# Fitting a nanobody to a helical surface of a RelE/ParE family protein

How can a binder cover exposed greasy side chains while accommodating the charges around them? That is the problem posed by this plasmid stabilization system protein of the RelE/ParE family, from Parabacteroides. Its helices present phenylalanine, leucine and tryptophan among glutamates and lysines, which are costly to bury without a partner. All structures and binding effects described here are computed, not measured.

Target sequence: MRVIWQESVQCDIETAFLEGLARFGEKVAKRFFVHIWDYDSRLAAFPYMGKVECFLSGSSKEYRSLVVHNHYKLIYRVSEEEDTVYVVALWDTRRNPQDMDAGLSDDRE

Starting nanobody: QVQLQESGGGLVQAGGSLRLSCAASGQILSSSYSGWFRQAPGKEREFVALIDRDGSGTYYADSVQGRFTISRDNAETTVYLQMNSLKPEDTAVYYCAALRLTRDSTDPLTFYWGQGTQVTVSS

The predicted pose of the binder on its target:
């Protein structure tokens, strides 16, 4: 299955990388960045590996999540019609889960 | 070929200023970020400052925040580090760097490094 990462997700991964670089140094930040992007091939092979998210409302789309790091999960959906996984958020798990729904408003359209 | 060329290093008294320049060739300044790292003797290389490709986003290590300013001249493909209020602790070899970030899981991150320029801050 094809995997498409929304631009906002790519920006968020880069922001997390820069934060890691400043706080934990080059080696840790590199490992984090490579690790997150490795999910491109994993989701292509196993699009349903993440659990269904129950906190999302007002959408006909089914969102799934994967814990990919201590503080982060990916939010994504599968389109069987397009043979495509859409990665729509990199979510900081230390935040209020109810804020997650507001962050997905652009994808619902 | 990707090449980075630093200039502007030298000896300066504490409280003084220096301006480092990094000229880039090839695709280096089309990279996601460019900027500066430094390495003092016996220490690991540490992050100093980065600027994004269009110059709108800047990032600084806490130790230099408010004293150092990174800037970019897109027309000349040059990155600058203005270092003010220098301290002896800022003594290091300063490396120009460019970071190529891609969406390709096989090669998602590459660092390009200059040769380094010595900055020495005397008390």
């Amino acid at each position: 299955m094809r995997v498409i990462w929304q631009e906002s997700v790519q920006c968020d991964i880069e922001t997390a990388f820069l934060e890691g670089l400043a706080r934990f140094g080059e080696k840790v930040a590199k490992r984090f960045f490579v690790h997150i992007w490795d999910y491109d091939s994993r989701l292509a092979a196993f699009p349903y590996m993440g659990k269904v998210e129950c906190f999302l409302s007002g959408s006909s789309k089914e969102y799934r999540s994967l814990v990919v790091h201590n503080h982060y999960k990916l939010i994504y959906r599968v389109s069987e019609e397009e043979d495509t996984v859409y990665v729509v958020a990199l979510w900081d798990t230390r935040r209020n889960p109810q804020d997650m729904d507001a962050g997905l408003s652009d994808d619902r359209e | 070929q990707v090449q980075l060329q630093e200039s502007g290093g030298g000896l300066v008294q504490a409280g003084g200023s220096l301006r480092l320049s990094c000229a880039a060739s090839g695709q280096i300044l089309s990279s996601s970020y460019s900027g500066w790292f430094r390495q003092a003797p016996g220490k690991e290389r540490e992050f100093v400052a980065l600027i994004d490709r269009d110059g709108s986003g800047t990032y600084y290590a806490d130790s230099v925040q408010g004293r150092f300013t990174i800037s970019r001249d897109n027309a000349e493909t040059t990155v600058y580090l203005q270092m003010n209020s220098l301290k002896p602790e800022d003594t290091a070899v300063y490396y120009c760097a460019a970071l190529r970030l891609t969406r390709d899981s096989t090669d998602p991150l590459t660092f390009y490094w200059g040769q380094g320029t010595q900055v020495t801050v005397s008390s």

Residues are numbered sequentially along each chain, not by an antibody scheme. The nanobody initially sets its CDR3 loop against target Phe17, Phe33 and Trp37, and its framework against target Leu21, Ala22 and Glu26. Every replacement is in the nanobody, and each variant is compared with the parent sequence, the best design up to that point.

## L99R + L101I + F111M

Is binding to the target diminished in this CDR3 variant?

Prediction: Yes, greatly. In the parent, Leu99 touches target Phe17, Leu101 meets target Glu14 and Phe33, and Phe111 rests on target Glu26. The variant has no reliable pose. A charge beside an aromatic patch may be costly, but any of the replacements could be responsible.

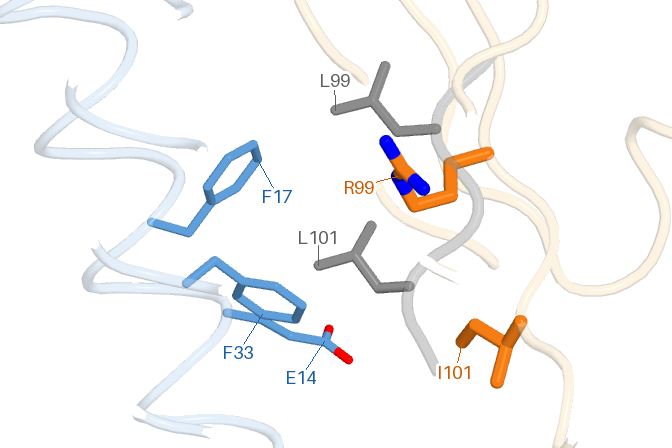
L101I and L99R, laid onto the parent's pose near target Glu14, Phe17 and Phe33, with old side chains gray, new ones orange and target residues blue. Throughout, dashed lines are the polar contacts of just the one model drawn; a bond that most other predictions lack is treated as absent in the text.

## S32N + L99F + R103Y

Is this variant worse at binding the target than the parent sequence?

Prediction: No, it is about equivalent. Phe99 keeps leucine's contact with target Phe17. Tyr103, like arginine, touches target Gln10 and Trp37, and also reaches Trp5 and Phe33. Position 32 in CDR1 makes no steady contact either way. The added aromatic packing brings no net gain, and the parent stays.

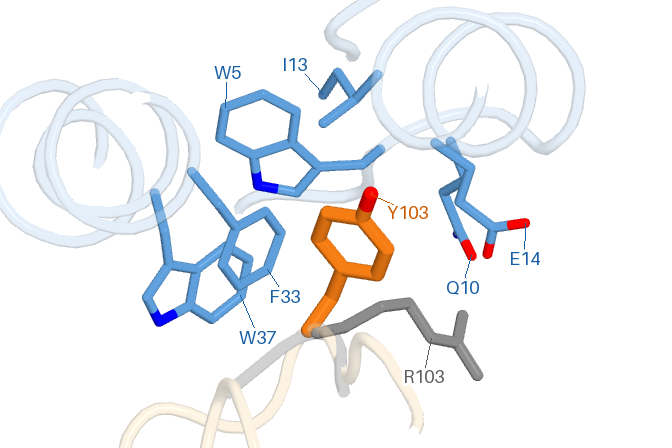
R103Y among target Trp5, Gln10, Phe33 and Trp37.

## Y33K + R103L + S105D

Does this combination leave the nanobody's affinity intact?

Prediction: No, affinity drops sharply, and no dependable pose emerges. The variant gives up the CDR1 residue Tyr33, which hydrogen-bonds to target Glu14 and covers Leu18, and shortens the side chain meeting target Gln10 and Trp37. Ser105 grazes target Asp40, so an aspartate there might be repelled.

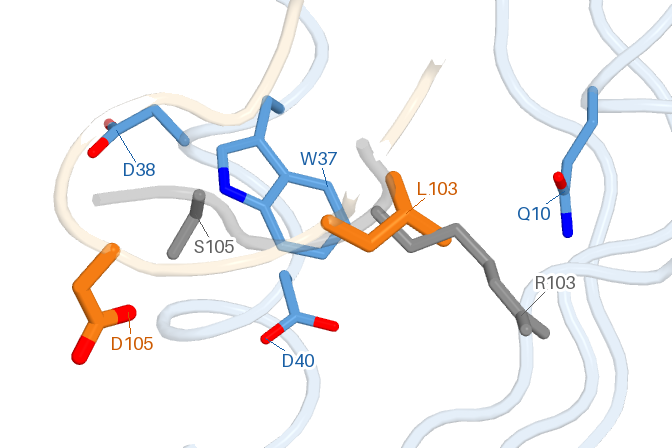
R103L and S105D with target Gln10, Trp37, Asp38 and Asp40.

## L99V + R103K

Is binding diminished in this variant?

Prediction: No, it is essentially undiminished. Val99 still touches target Phe17, and Lys103 preserves arginine's packing on target Gln10 and Trp37. Conserving each side chain's character seems sufficient here. A new salt bridge from nanobody Arg53 to target Glu14 yields no overall advantage, so the parent stays.

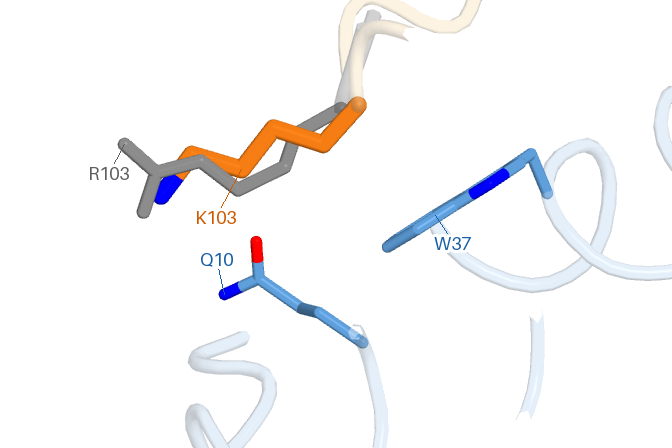
R103K beside target Gln10 and Trp37.

## L29F + S32Y + L101F

Is this variant worse at binding than the parent sequence?

Prediction: No, it is better, and becomes the parent. Phe101 keeps leucine's contacts with target Glu14 and Phe33 and adds Phe17 and Leu18, plausibly filling the hydrophobic patch more completely. Nanobody Arg103 gains a salt bridge to target Glu7, while Tyr33 loses its hydrogen bond. Positions 29 and 32 make no steady contact before or after, though they could contribute indirectly.

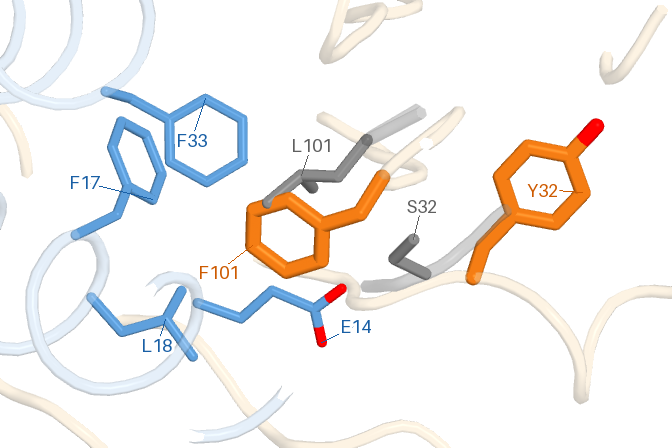
L101F and S32Y, with target Glu14, Phe17, Leu18 and Phe33.

## Y33H + P108K

Does this pair leave affinity intact?

Prediction: Affinity actually increases, and both replacements are carried forward. His33 only brushes target Leu18, where tyrosine packs against it. In CDR3, Lys108 takes over proline's contacts with target Phe33 and Trp37, and nanobody Tyr59 gains contact with target Glu19. Lysine's long chain and charged tip can suit aromatic rings, but the contacts do not clearly explain the gain.

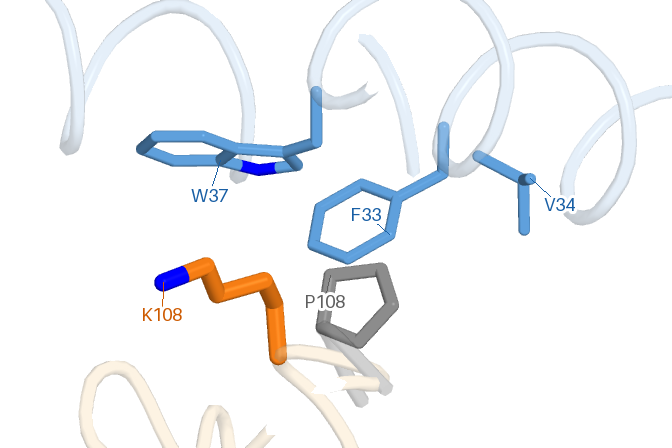
P108K beside target Phe33, Val34 and Trp37.

## T102G + L109V

Is binding diminished in this CDR3 variant?

Prediction: Yes, it is diminished. Leu109 spans target Phe17 and Phe33, whereas the shorter valine reaches only Phe17. Nanobody Lys108 also slips off target Phe33 and Trp37. Position 102 makes no steady contact in either form, but glycine may loosen the loop.

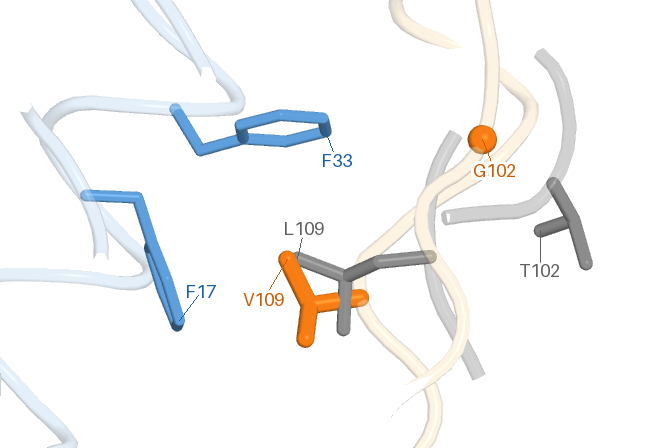
L109V and T102G, with target Phe17 and Phe33.

## F101Q + D107H

Is this variant worse at binding than the parent sequence?

Prediction: Yes, it is worse. Gln101 keeps target Glu14 and Phe33 and reaches Trp37, but abandons Phe17 and Leu18, a poorer match for that greasy surface. Asp107 only skims target Phe33; histidine instead packs on Trp37, while nanobody Lys108 loses both rings.

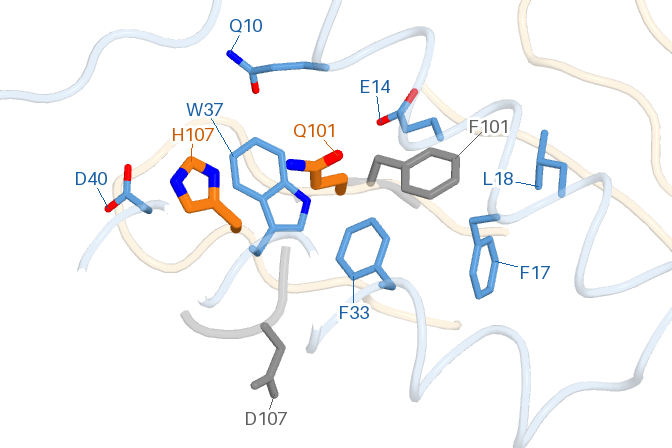
F101Q and D107H near target Glu14, Phe17, Leu18, Phe33 and Trp37.

## L50E + F101W + F111T

Does this combination leave affinity intact?

Prediction: No, it drops steeply, with no trustworthy pose. Glutamate replaces the CDR2 leucine covering target Leu18, tryptophan enlarges the central ring at 101, and threonine removes a ring now lying against target Phe17 and Lys30. Buried charge, crowding and lost packing are all possible causes.

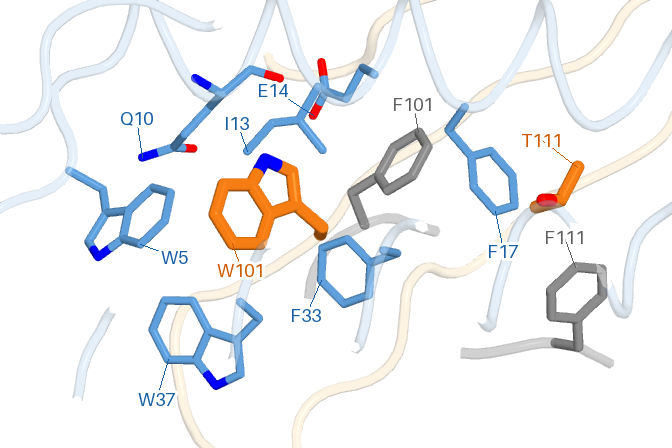
F101W and F111T, with target residues including Glu14, Phe17, Phe33 and Trp37.

## F101G + K108L + F111L

Is binding diminished in this variant?

Prediction: Yes, severely, and its placement is uncertain. Gly101 has no side chain to cover target Phe17, Leu18 and Phe33, Leu108 removes the charge beside target Trp37, and Leu111 removes another ring next to target Phe17. Stripping so much from the hydrophobic center probably matters.

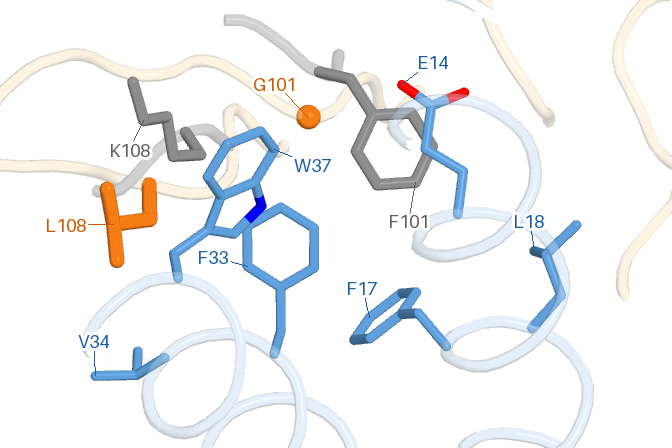
F101G and K108L near target Phe17, Leu18, Phe33 and Trp37.

## Y59M + L109Q

Is this variant worse at binding than the parent sequence?

Prediction: Yes, far worse. Met59 in CDR2 retains tyrosine's contacts with target Leu18 and Glu19, but Gln109 loses leucine's hold on target Phe17 and Phe33. A polar amide likely suits those rings poorly, although methionine may share the blame. Nanobody Phe47 also leaves target Leu21.

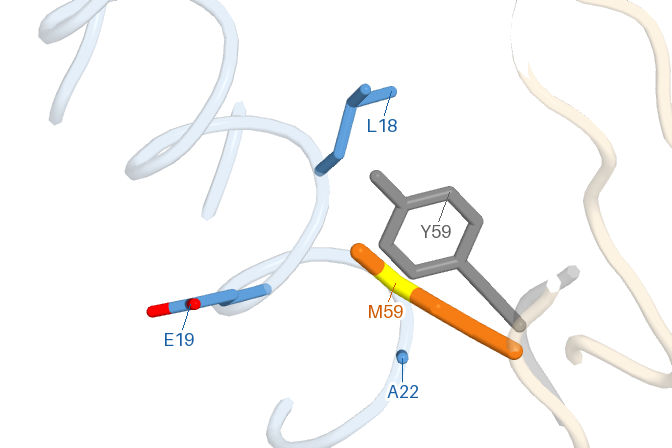
Y59M beside target Leu18, Glu19 and Ala22.

## H33R + L109G + F111Y

Does this combination leave affinity intact?

Prediction: No, it falls a long way, and no pose is reliable. Arg33 puts a long, charged side chain where histidine brushes target Leu18. Gly109 removes the side chain spanning target Phe17 and Phe33, a plausible source of the loss. Tyr111 adds a hydroxyl to the ring near target Lys30.

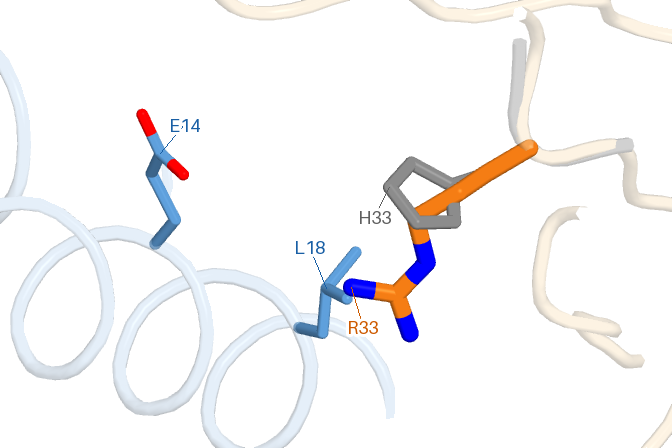
H33R, laid onto the parent's pose near target Glu14 and Leu18.

## D107P + F111Y

Is binding diminished in this variant?

Prediction: No, it is about the same, and the parent stays. Tyr111 gives up target Phe17, keeps Lys30 and hydrogen-bonds to Glu26, apparently an even trade. Pro107 loses only aspartate's glancing contact with target Phe33. This suggests that F111Y alone does not explain the preceding loss.

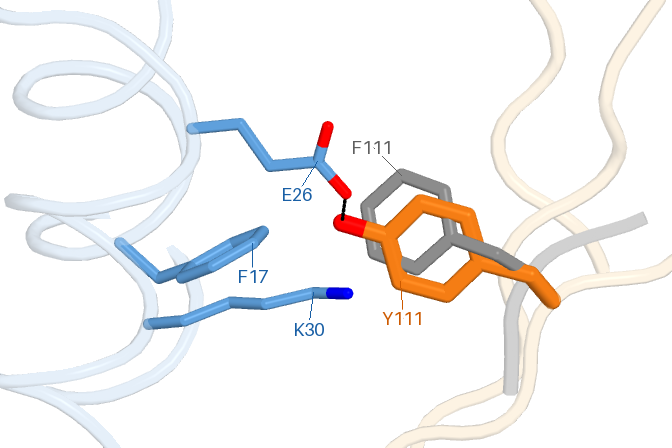
F111Y with target Phe17, Glu26 and Lys30.

## F101L + R103I + L109T

Is this variant worse at binding than the parent sequence?

Prediction: Yes, much worse, and the pose shifts. Leu101 no longer reaches target Leu18. Ile103 packs on target Trp37 but cannot form arginine's salt bridges to Glu7 and Glu14. Thr109 still touches target Phe17 and Phe33 and adds Lys30, though with a smaller, more polar side chain. Both packing and charge pairing appear to suffer.

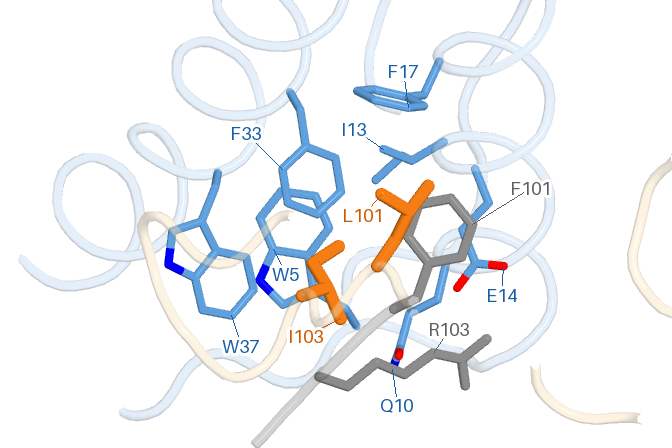
F101L and R103I near target Gln10, Glu14, Phe17, Phe33 and Trp37.

## Y59M + D107F

Does this pair leave affinity intact?

Prediction: No, it drops markedly. Met59 keeps target Leu18 and Glu19 and adds Ala22, while Phe107, unlike aspartate, packs on target Trp5 and Trp37. However, nanobody Lys108 loses target Phe33 and Trp37, as it does with His107, so an aromatic ring at 107 may displace it. Y59M recurs in a large loss and could also contribute.

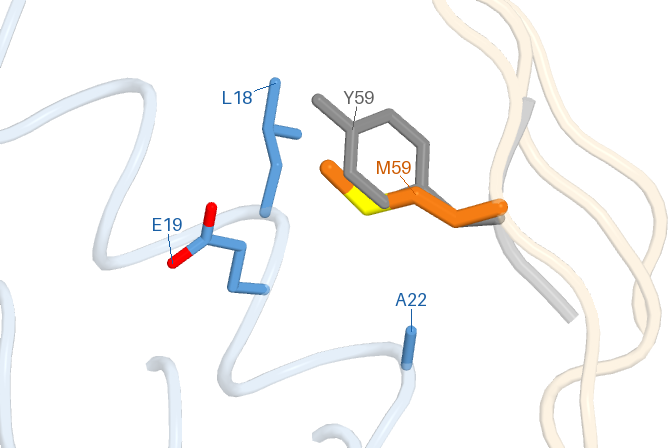
Y59M with target Leu18, Glu19 and Ala22.

## F101Y + L109D

Is binding diminished in this variant?

Prediction: Yes, greatly, with no convincing pose. Both parent side chains lie against target Phe17 and Phe33. The replacements bring a hydroxyl and a carboxylate to this nonpolar patch, where shedding water is probably expensive, especially for aspartate.

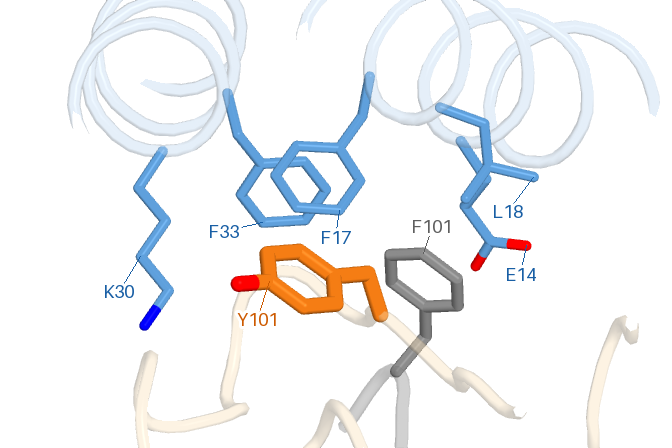
F101Y among target Glu14, Phe17, Leu18, Lys30 and Phe33.

## H33S + L109F

Is this variant worse at binding than the parent sequence?

Prediction: Yes, it is worse. Ser33 loses histidine's light touch on target Leu18. Phe109 keeps target Phe17 and Phe33 and adds Lys30, but nanobody Arg103 loses its salt bridge to target Glu7. The bulkier ring may disturb how the loop sits.

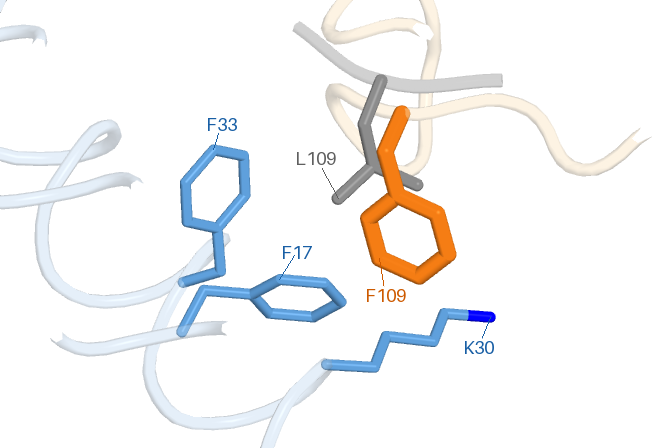
L109F against target Phe17, Lys30 and Phe33.

## L99F + R103N + L109Y

Does this combination leave affinity intact?

Prediction: No, it drops heavily, and the pose is unresolved. Asn103 lacks the charge that pairs with target Glu7 and Glu14, and Tyr109 adds bulk and polarity by target Phe17 and Phe33. Phe99, replacing a leucine that now skims target Leu18 and Leu21, is a weaker suspect, since an earlier variant tolerates it.

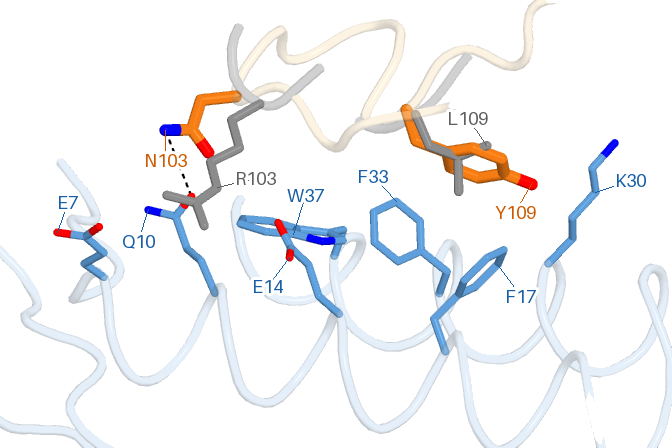
L109Y and R103N near target Glu7, Glu14, Phe17 and Phe33.

## R53S + T102N

Is binding diminished in this variant?

Prediction: No, it is enhanced, and both replacements are kept. Neither position 53 in CDR2 nor 102 in CDR3 makes steady contact with the target, before or after. The contacts do not explain the gain; an effect on loop shape is possible.

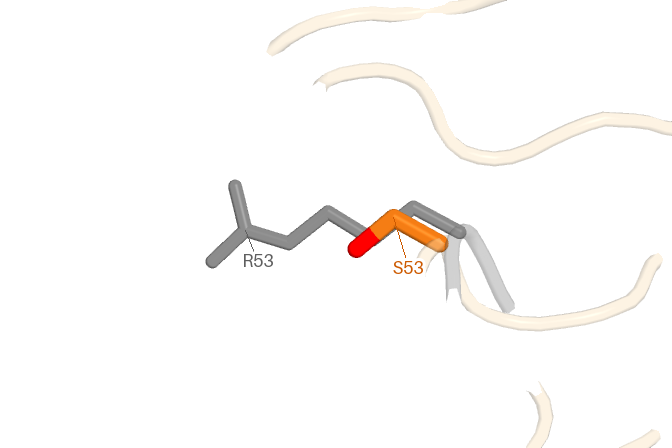
R53S, with no target residue close enough to be drawn.

## What this target wants from a binder

The best design carries L29F + S32Y + Y33H + R53S + L101F + T102N + P108K. It has a confidently modelled interface and is predicted to bind far better than the starting nanobody.

Final sequence: QVQLQESGGGLVQAGGSLRLSCAASGQIFSSYHSGWFRQAPGKEREFVALIDSDGSGTYYADSVQGRFTISRDNAETTVYLQMNSLKPEDTAVYYCAALRFNRDSTDKLTFYWGQGTQVTVSS

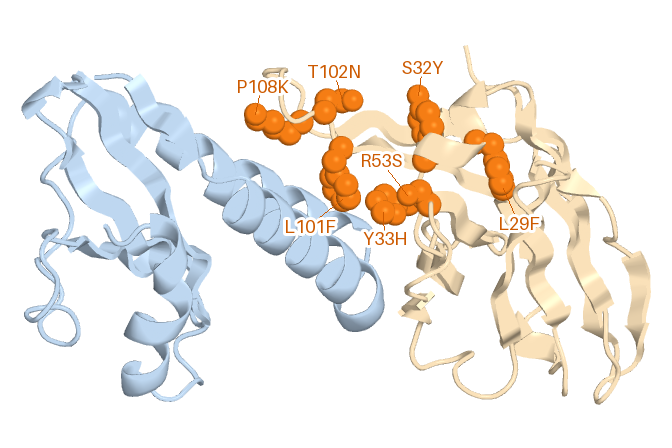
The whole final complex, with the target pale blue, the nanobody pale orange and side chains that differ from the start as orange spheres.

The predictions favor a hydrophobic center, with nanobody Phe101 across target Glu14, Phe17, Leu18 and Phe33, and Leu109 against target Phe17 and Phe33. Every variant that replaces either of these two fares worse, though always alongside other replacements. Nanobody Lys108 lies on target Phe33 and Trp37, and position 111 accepts phenylalanine or tyrosine beside target Lys30. Nanobody Leu50, Tyr59 and Leu99 cover target Leu18, while framework Phe37 and Phe47 cover target Leu21.

At the rim, the modelled interface pairs opposite charges: nanobody Arg103 with target Glu7 and Glu14, Arg45 with target Glu26, and Glu44 with target Lys27. The predictions argue against polar, charged or tiny side chains at 101 and 109, shorter neutral ones at 103, aromatic rings at 107, and perhaps methionine at 59 or lysine and arginine at 33. They favor a close fit over extra contacts, which repeatedly fail to improve predicted binding.